The target was a DUF3846 domain-containing protein from Lachnospiraceae.

Target sequence: MKQEKIQAYLLRVNKLSGVVYKGYLAEVDNILEAEQRYVNYDEPHGLIAVVSITDKIDVICNDEGKLKNFPMNRFFVDDDGGVWDLLVGNAMCVRHNKDGEFTSILPEDIPVIEKHLVPIYPQGLIDYDESEERL

Starting nanobody, numbered sequentially along the chain: QVQLVETGGGLVQPGGSLRLSCTASGFTEDIKVMTWYRQAPGKQRELVAVIIVKPDETNYTDSVRGRFTISRDNTKNMVYLQMNSLKPEDTAVYYCNVNGDSSWGQGTQVTVSS

In silico complex, binder last:
Amino acid sequence: MKQEKIQAYLLRVNKLSGVVYKGYLAEVDNILEAEQRYVNYDEPHGLIAVVSITDKIDVICNDEGKLKNFPMNRFFVDDDGGVWDLLVGNAMCVRHNKDGEFTSILPEDIPVIEKHLVPIYPQGLIDYDESEERL
Amino acid sequence: QVQLVETGGGLVQPGGSLRLSCTASGFTEDIKVMTWYRQAPGKQRELVAVIIVKPDETNYTDSVRGRFTISRDNTKNMVYLQMNSLKPEDTAVYYCNVNGDSSWGQGTQVTVSS
Repeated sequence: MKQEKIQAYLLRVNKLSGVVYKGYLAEVDNILEAEQRYVNYDEPHGLIAVVSITDKIDVICNDEGKLKNFPMNRFFVDDDGGVWDLLVGNAMCVRHNKDGEFTSILPEDIPVIEKHLVPIYPQGLIDYDESEERL
Repeated sequence: QVQLVETGGGLVQPGGSLRLSCTASGFTEDIKVMTWYRQAPGKQRELVAVIIVKPDETNYTDSVRGRFTISRDNTKNMVYLQMNSLKPEDTAVYYCNVNGDSSWGQGTQVTVSS
């Protein structure tokens, strides 16, 4: 089955250093490969979790990241500003359609994502060198 | 409106222990998350430990995992950081935070030196 290319909003954290990066858009050529390479840090047979933050936006992350001590990345925040969970490890934010298929993040989604996924650091984040990003 | 007061810092030898306390007041909402951050001179403030009240979960940055323990008093708006096996690299001003609020206390200085 041919995978459809989509635009995802990436929330990267370096597994070794714990450096948390500013979110950025990237084209994902193969979402199944990105899940293993990026979300699971190339660990074989890594489990994936999908967490909805709105009725349209999902967060793809590692299902066992807390057990594996993946570095802390973002706080999950509800519409009222309350923190309800901790995101660890790399994540991909995507939309879904009515058929449950993942689709591209739109530019207007970015403020919504940033409202619901708040960096664990109180000061600004650094840019990741996305010029080499091919997922 | 929100006030945070950190106490318990001091000068300690390597391998020693300290217990930090944070008193939070001025809240109008239930406390859902409590954190400890630290900032060494010339460095950015980094998260050290977090406790999420529901589902009652803790997490730590790798450099302190197994040495530091975050806890809270279930009946009070207080959060603690038990610091064991202290190292010189733990030297920093330590700050607590509640619910990701933009307010900060003055912090408490921890110095690990012989």

All structures and binding outcomes here are predictions, with no measurements behind them.

The first candidate carried E57→S in the binder's CDR2, where the glutamate had rested against target K66 and formed a salt bridge with it, close to the like charge of target D85. The swap likely made the nanobody a looser binder than its parent, the starting design, and was dropped. Serine kept no stable contact with the target. The salt bridge was probably worth more than any relief from repulsion by D85.

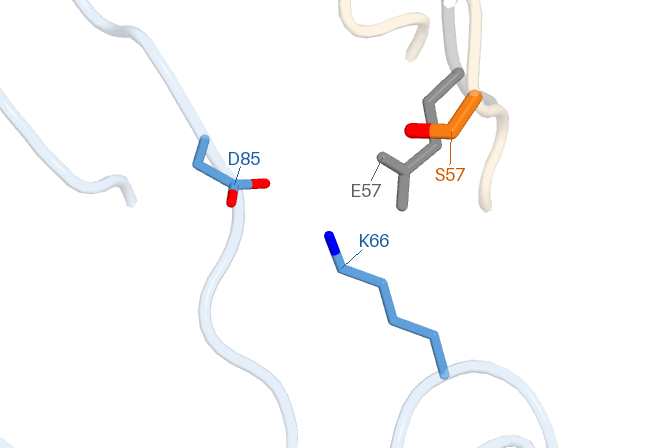
E57→S beside target K66 and D85, with the old side chain in gray, the new one in orange and target residues in blue. These views use one predicted model apiece and draw its polar contacts as dashes; the description keeps to bonds found in a majority of the models.

E57→D shortened the same binder side chain, the partner of target K66, by one carbon. The sequence containing it was predicted to bind with about unchanged tightness, and the parent stayed. Aspartate lost the packing against K66 but kept the salt bridge, still near target D85. This suggested that charge mattered more here than length.

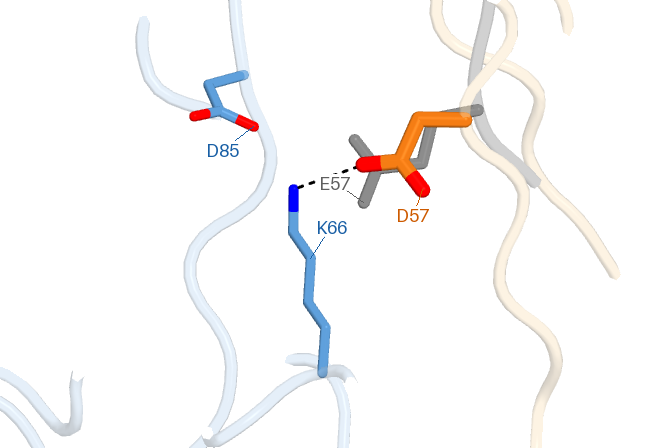
E57→D with target K66 and D85.

V50→Y put an aromatic ring in CDR2, where the binder's valine had leaned on target F75. With it, the binder likely ranked far below the parent, so valine was kept. The candidate could not be placed on the target with confidence, leaving no contacts to interpret. Tyrosine may have been too large for the space.

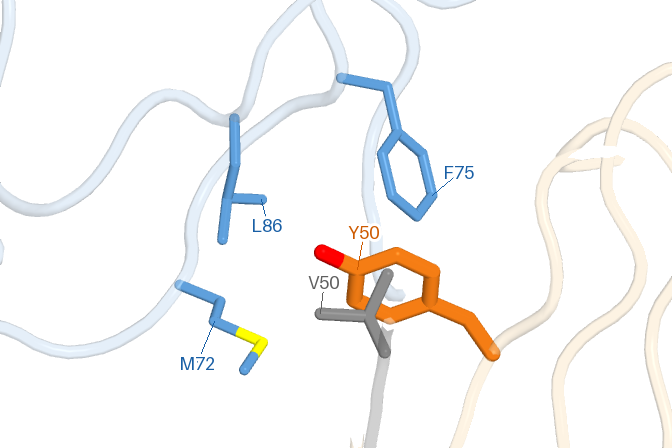
V50→Y with target M72, F75 and L86.

V50→I added a single carbon to that binder valine beside target F75. With isoleucine swapped in, the nanobody ended up a weaker predicted binder, and the parent stood. Isoleucine touched both F75 and target L86, so the contacts alone did not explain the loss. Taken with the tyrosine, it hinted that this hydrophobic spot had little spare room.

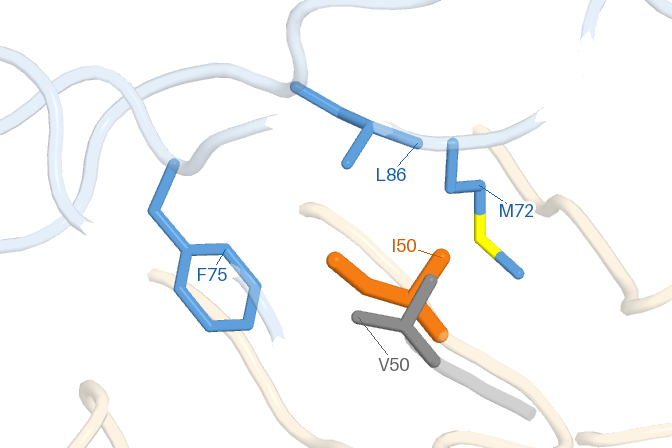
V50→I near target M72, F75 and L86.

E57→W replaced the binder's salt bridge partner for target K66 with a large, uncharged ring system. This likely made for a much looser binder than the parent, and it was not kept. No reliable bound arrangement emerged. A plausible reading is that tryptophan removed the attraction, as serine had, and also brought bulk that this charged patch could not accommodate.

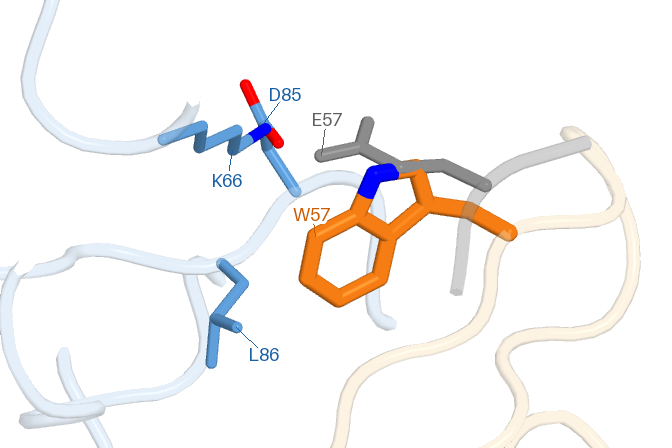
E57→W with target K66, D85 and L86.

P55→R changed a CDR2 proline that had only grazed target W84. The resulting sequence was predicted to bind more tightly and became the parent. Arginine lay against target D85, formed a salt bridge with it and hydrogen-bonded to the backbone of W84. Elsewhere, binder I52 gained contact with target F75, while binder E57 lost its packing against target K66 but kept the salt bridge. Pairing with D85 probably outweighed the cost of bringing arginine near the positive K66.

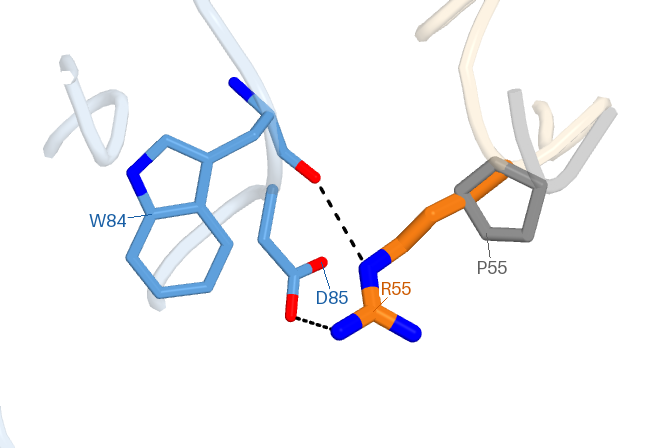
P55→R with target W84 and D85.

V33→I enlarged a CDR1 valine that had sat against target V83. With this swap, the binder likely ranked below the parent, which was retained. Isoleucine kept V83 and reached target F75, but binder I52 lost its own contact with that ring. The extra carbon may have crowded a neighbor out of a useful position.

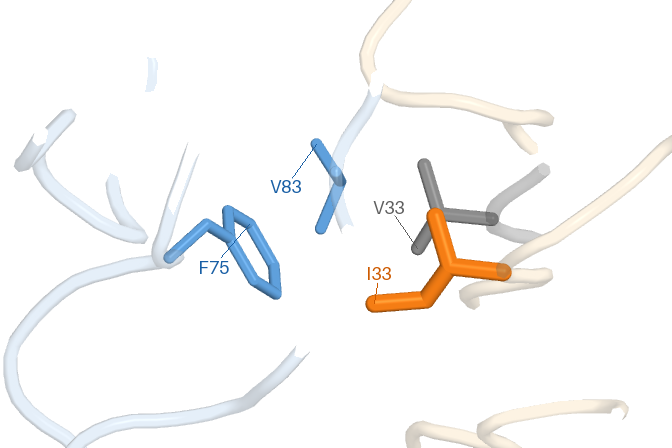
V33→I with target F75 and V83.

R55→H replaced the binder arginine that had paired with target D85 and bonded to the backbone of target W84. Once histidine was in, the nanobody came out a weaker binder in the prediction, so arginine stayed. Histidine made no lasting contact, and the interface shifted. Binder V50 and I52 left target F75 as binder T35 met it, binder K32 formed a salt bridge with target D78, and binder E57 settled back against target K66. These gains apparently did not make up for a shorter, mostly neutral side chain failing to engage D85.

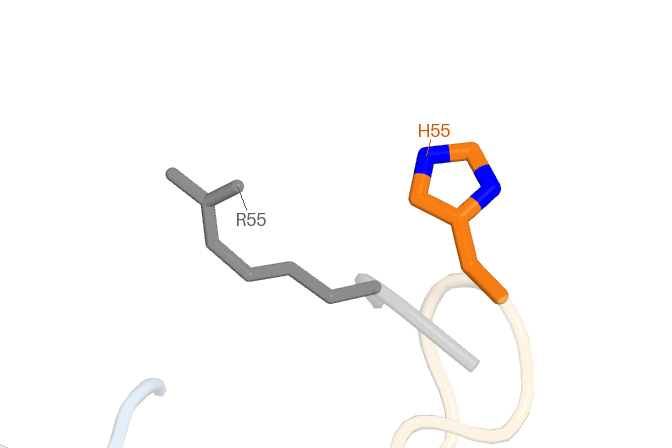
R55→H, with the old binder laid onto the new pose and no target residue near enough to draw.

E57→K reversed the charge of the binder glutamate that lay near target D85 and paired with target K66. The swap likely made the nanobody a far looser binder than the parent and was discarded. Its position on the target was too uncertain to read contacts from. Turning attraction to K66 into repulsion was the probable cause, and the nearby D85 seemed to offer no rescue.

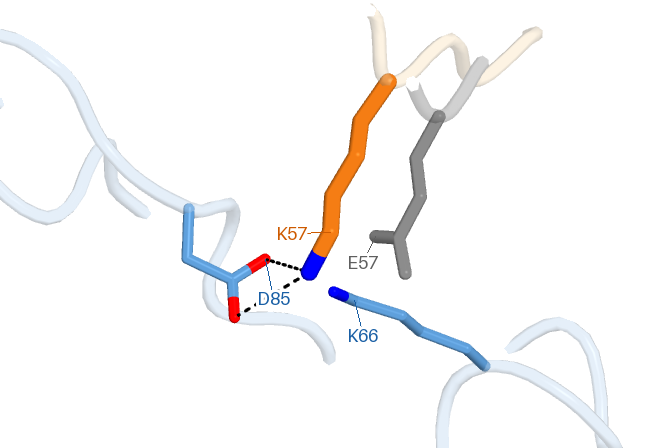
E57→K alongside target K66 and D85.

I52→V trimmed a carbon from a CDR2 isoleucine nestled among target F75, D85 and L86. The sequence with valine was computed to bind more loosely, and isoleucine was kept. Valine touched only D85. The longer side chain was probably needed to reach the hydrophobic surfaces of F75 and L86.

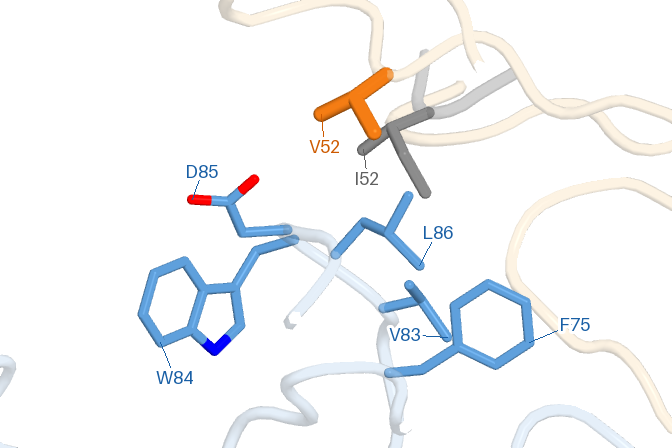
I52→V with target F75, V83, W84, D85 and L86.

K32→Y exchanged a CDR1 lysine, which had lain against target G82, for an aromatic residue. With tyrosine, the binder likely ranked above the parent, and the swap was carried forward alongside P55→R. The new side chain covered both G82 and target V83. Glycine leaves the backbone exposed, and a flat ring may have suited that surface and the adjacent valine better than a flexible, charged chain.

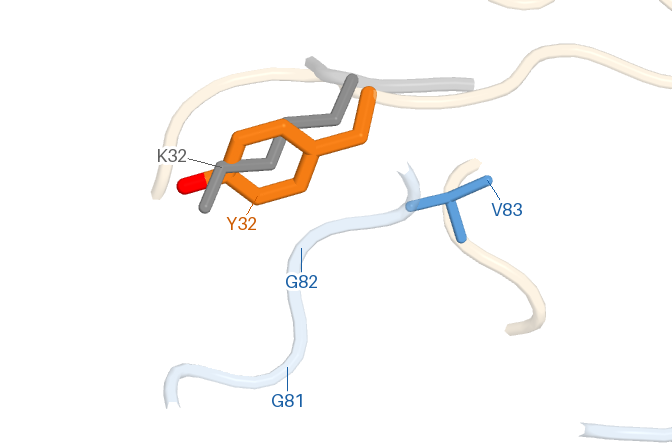
K32→Y with target G81, G82 and V83.

E57→R put a long, basic side chain in place of the binder glutamate still bridged to target K66. With arginine swapped in, the nanobody ended up a much weaker predicted binder, and the parent was unchanged. The salt bridge gave way to a like charge near K66. Binder R55 was no longer close to K66 and recovered a hydrogen bond to the backbone of target W84, which the parent by then lacked. As with lysine, lost attraction and added repulsion probably dominated.

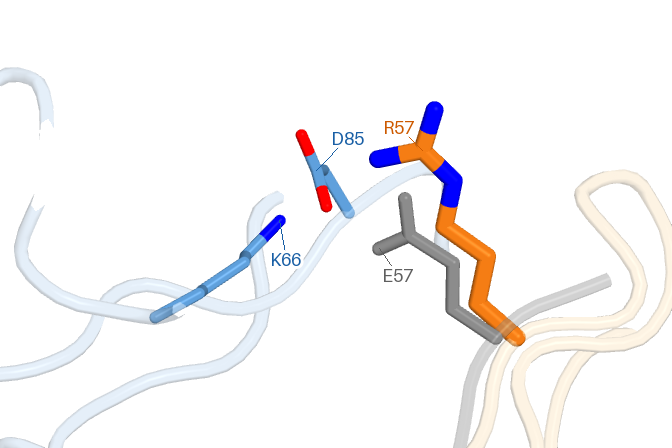
E57→R near target K66 and D85.

Y32→R returned a positive charge to the CDR1 site where tyrosine had covered target G82 and V83. It likely made the binder much looser than the parent, so tyrosine remained. Arginine touched G82 but not V83, just as the original lysine had. That fit a preference for an uncharged ring, although the lost contact alone hardly explained so large a drop.

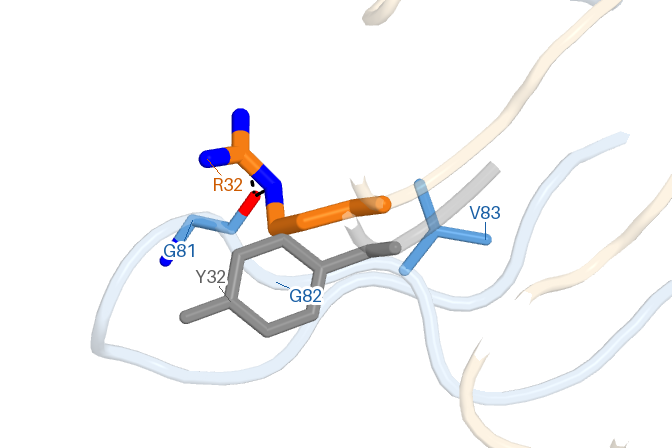
Y32→R with target G81, G82 and V83.

G100→L added a side chain in CDR3, where the binder's glycine had made no consistent contact with the target. The sequence containing leucine was predicted to bind more tightly and took over as the parent. Leucine pressed against target F75 and V83, while binder V33 and V50 lost the packing they had against F75 in the outgoing parent. It probably buried this hydrophobic patch more effectively, from a position with room for a larger residue.

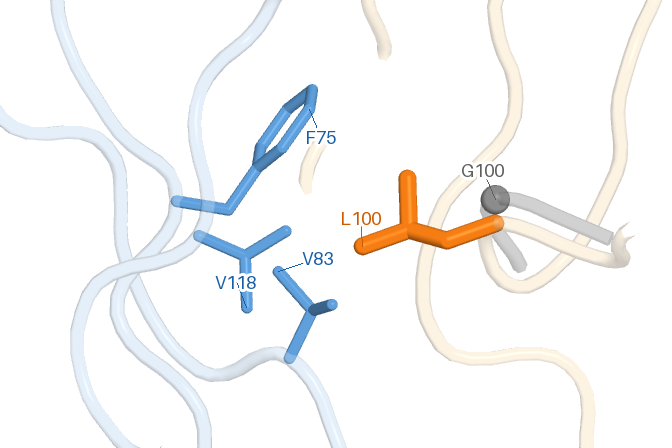
G100→L with target F75, V83 and V118.

V33→Y placed a ring at the CDR1 valine that rested on target V83. With this swap, the binder likely ranked far below the parent, and valine stayed. Tyrosine contacted target F75 as well as V83, but binder I52 lost target L86. Both enlargements at position 33 had thus cost I52 a contact, which pointed to crowding.

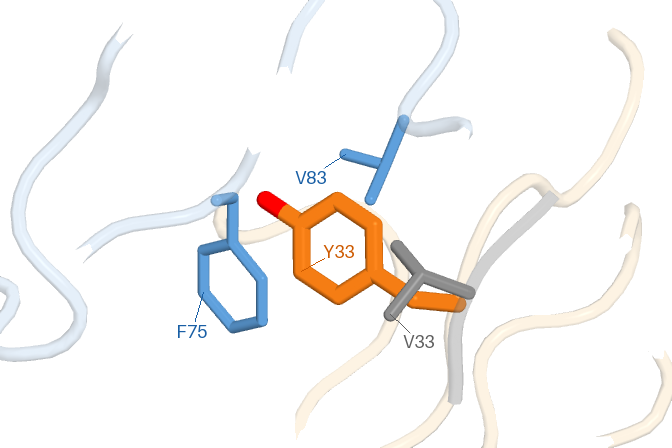
V33→Y beside target F75 and V83.

V50→L lengthened the CDR2 valine, which by now only brushed target M72, F75 and L86. With leucine in place, the nanobody was expected to be a weaker binder, and the swap was dropped. Leucine sat firmly against each of those residues, so the contacts did not account for the result. Every replacement tried here was larger than valine and fared worse, suggesting that the closer fit came with strain.

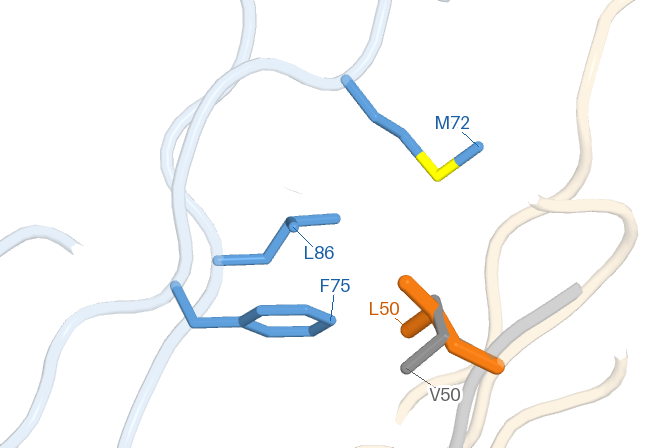
V50→L with target M72, F75 and L86.

The best design overall carried K32→Y + P55→R + G100→L. It was predicted to bind far better than the starting nanobody, and its interface was modelled with confidence.

Final sequence: QVQLVETGGGLVQPGGSLRLSCTASGFTEDIYVMTWYRQAPGKQRELVAVIIVKRDETNYTDSVRGRFTISRDNTKNMVYLQMNSLKPEDTAVYYCNVNLDSSWGQGTQVTVSS

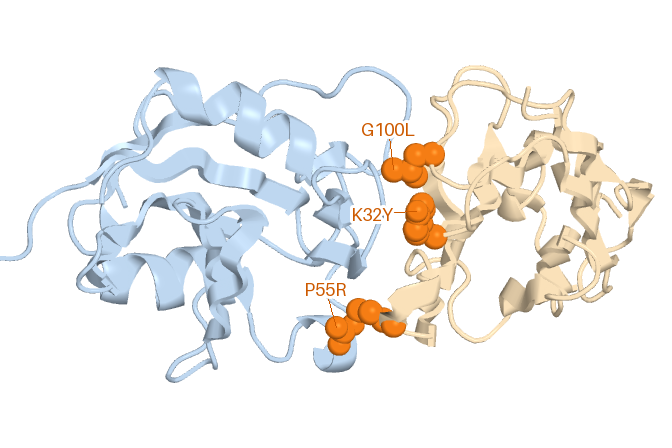
The whole final complex, with the target in pale blue, the binder in pale orange and the side chains from K32→Y + P55→R + G100→L as orange spheres.

Against this target, the predictions favored hydrophobic cover from well-placed binder residues: L100 on target F75 and V83, I52 reaching target F75 and L86, and the ring of Y32 over target G82 and V83. They also favored complementary charges, with binder R55 facing target D85 and an acidic residue at binder position 57, either glutamate or aspartate, facing target K66.

Other contacts in the final design went untested. In the binder's framework, Y37, Q44, R45 and W104 lay along the target's I120, P122 and Q123, while L47 met target M72 and I120, and R65 hydrogen-bonded to target N69. In CDR2, K54 touched target W84, and N59 touched target M72 and L86.

The predictions disfavored removing or reversing the charge at binder position 57, histidine in place of R55, a shorter side chain at 52 and a basic one at 32. At binder positions 33 and 50 they preferred valine to every larger residue tried, even those that touched more of the target.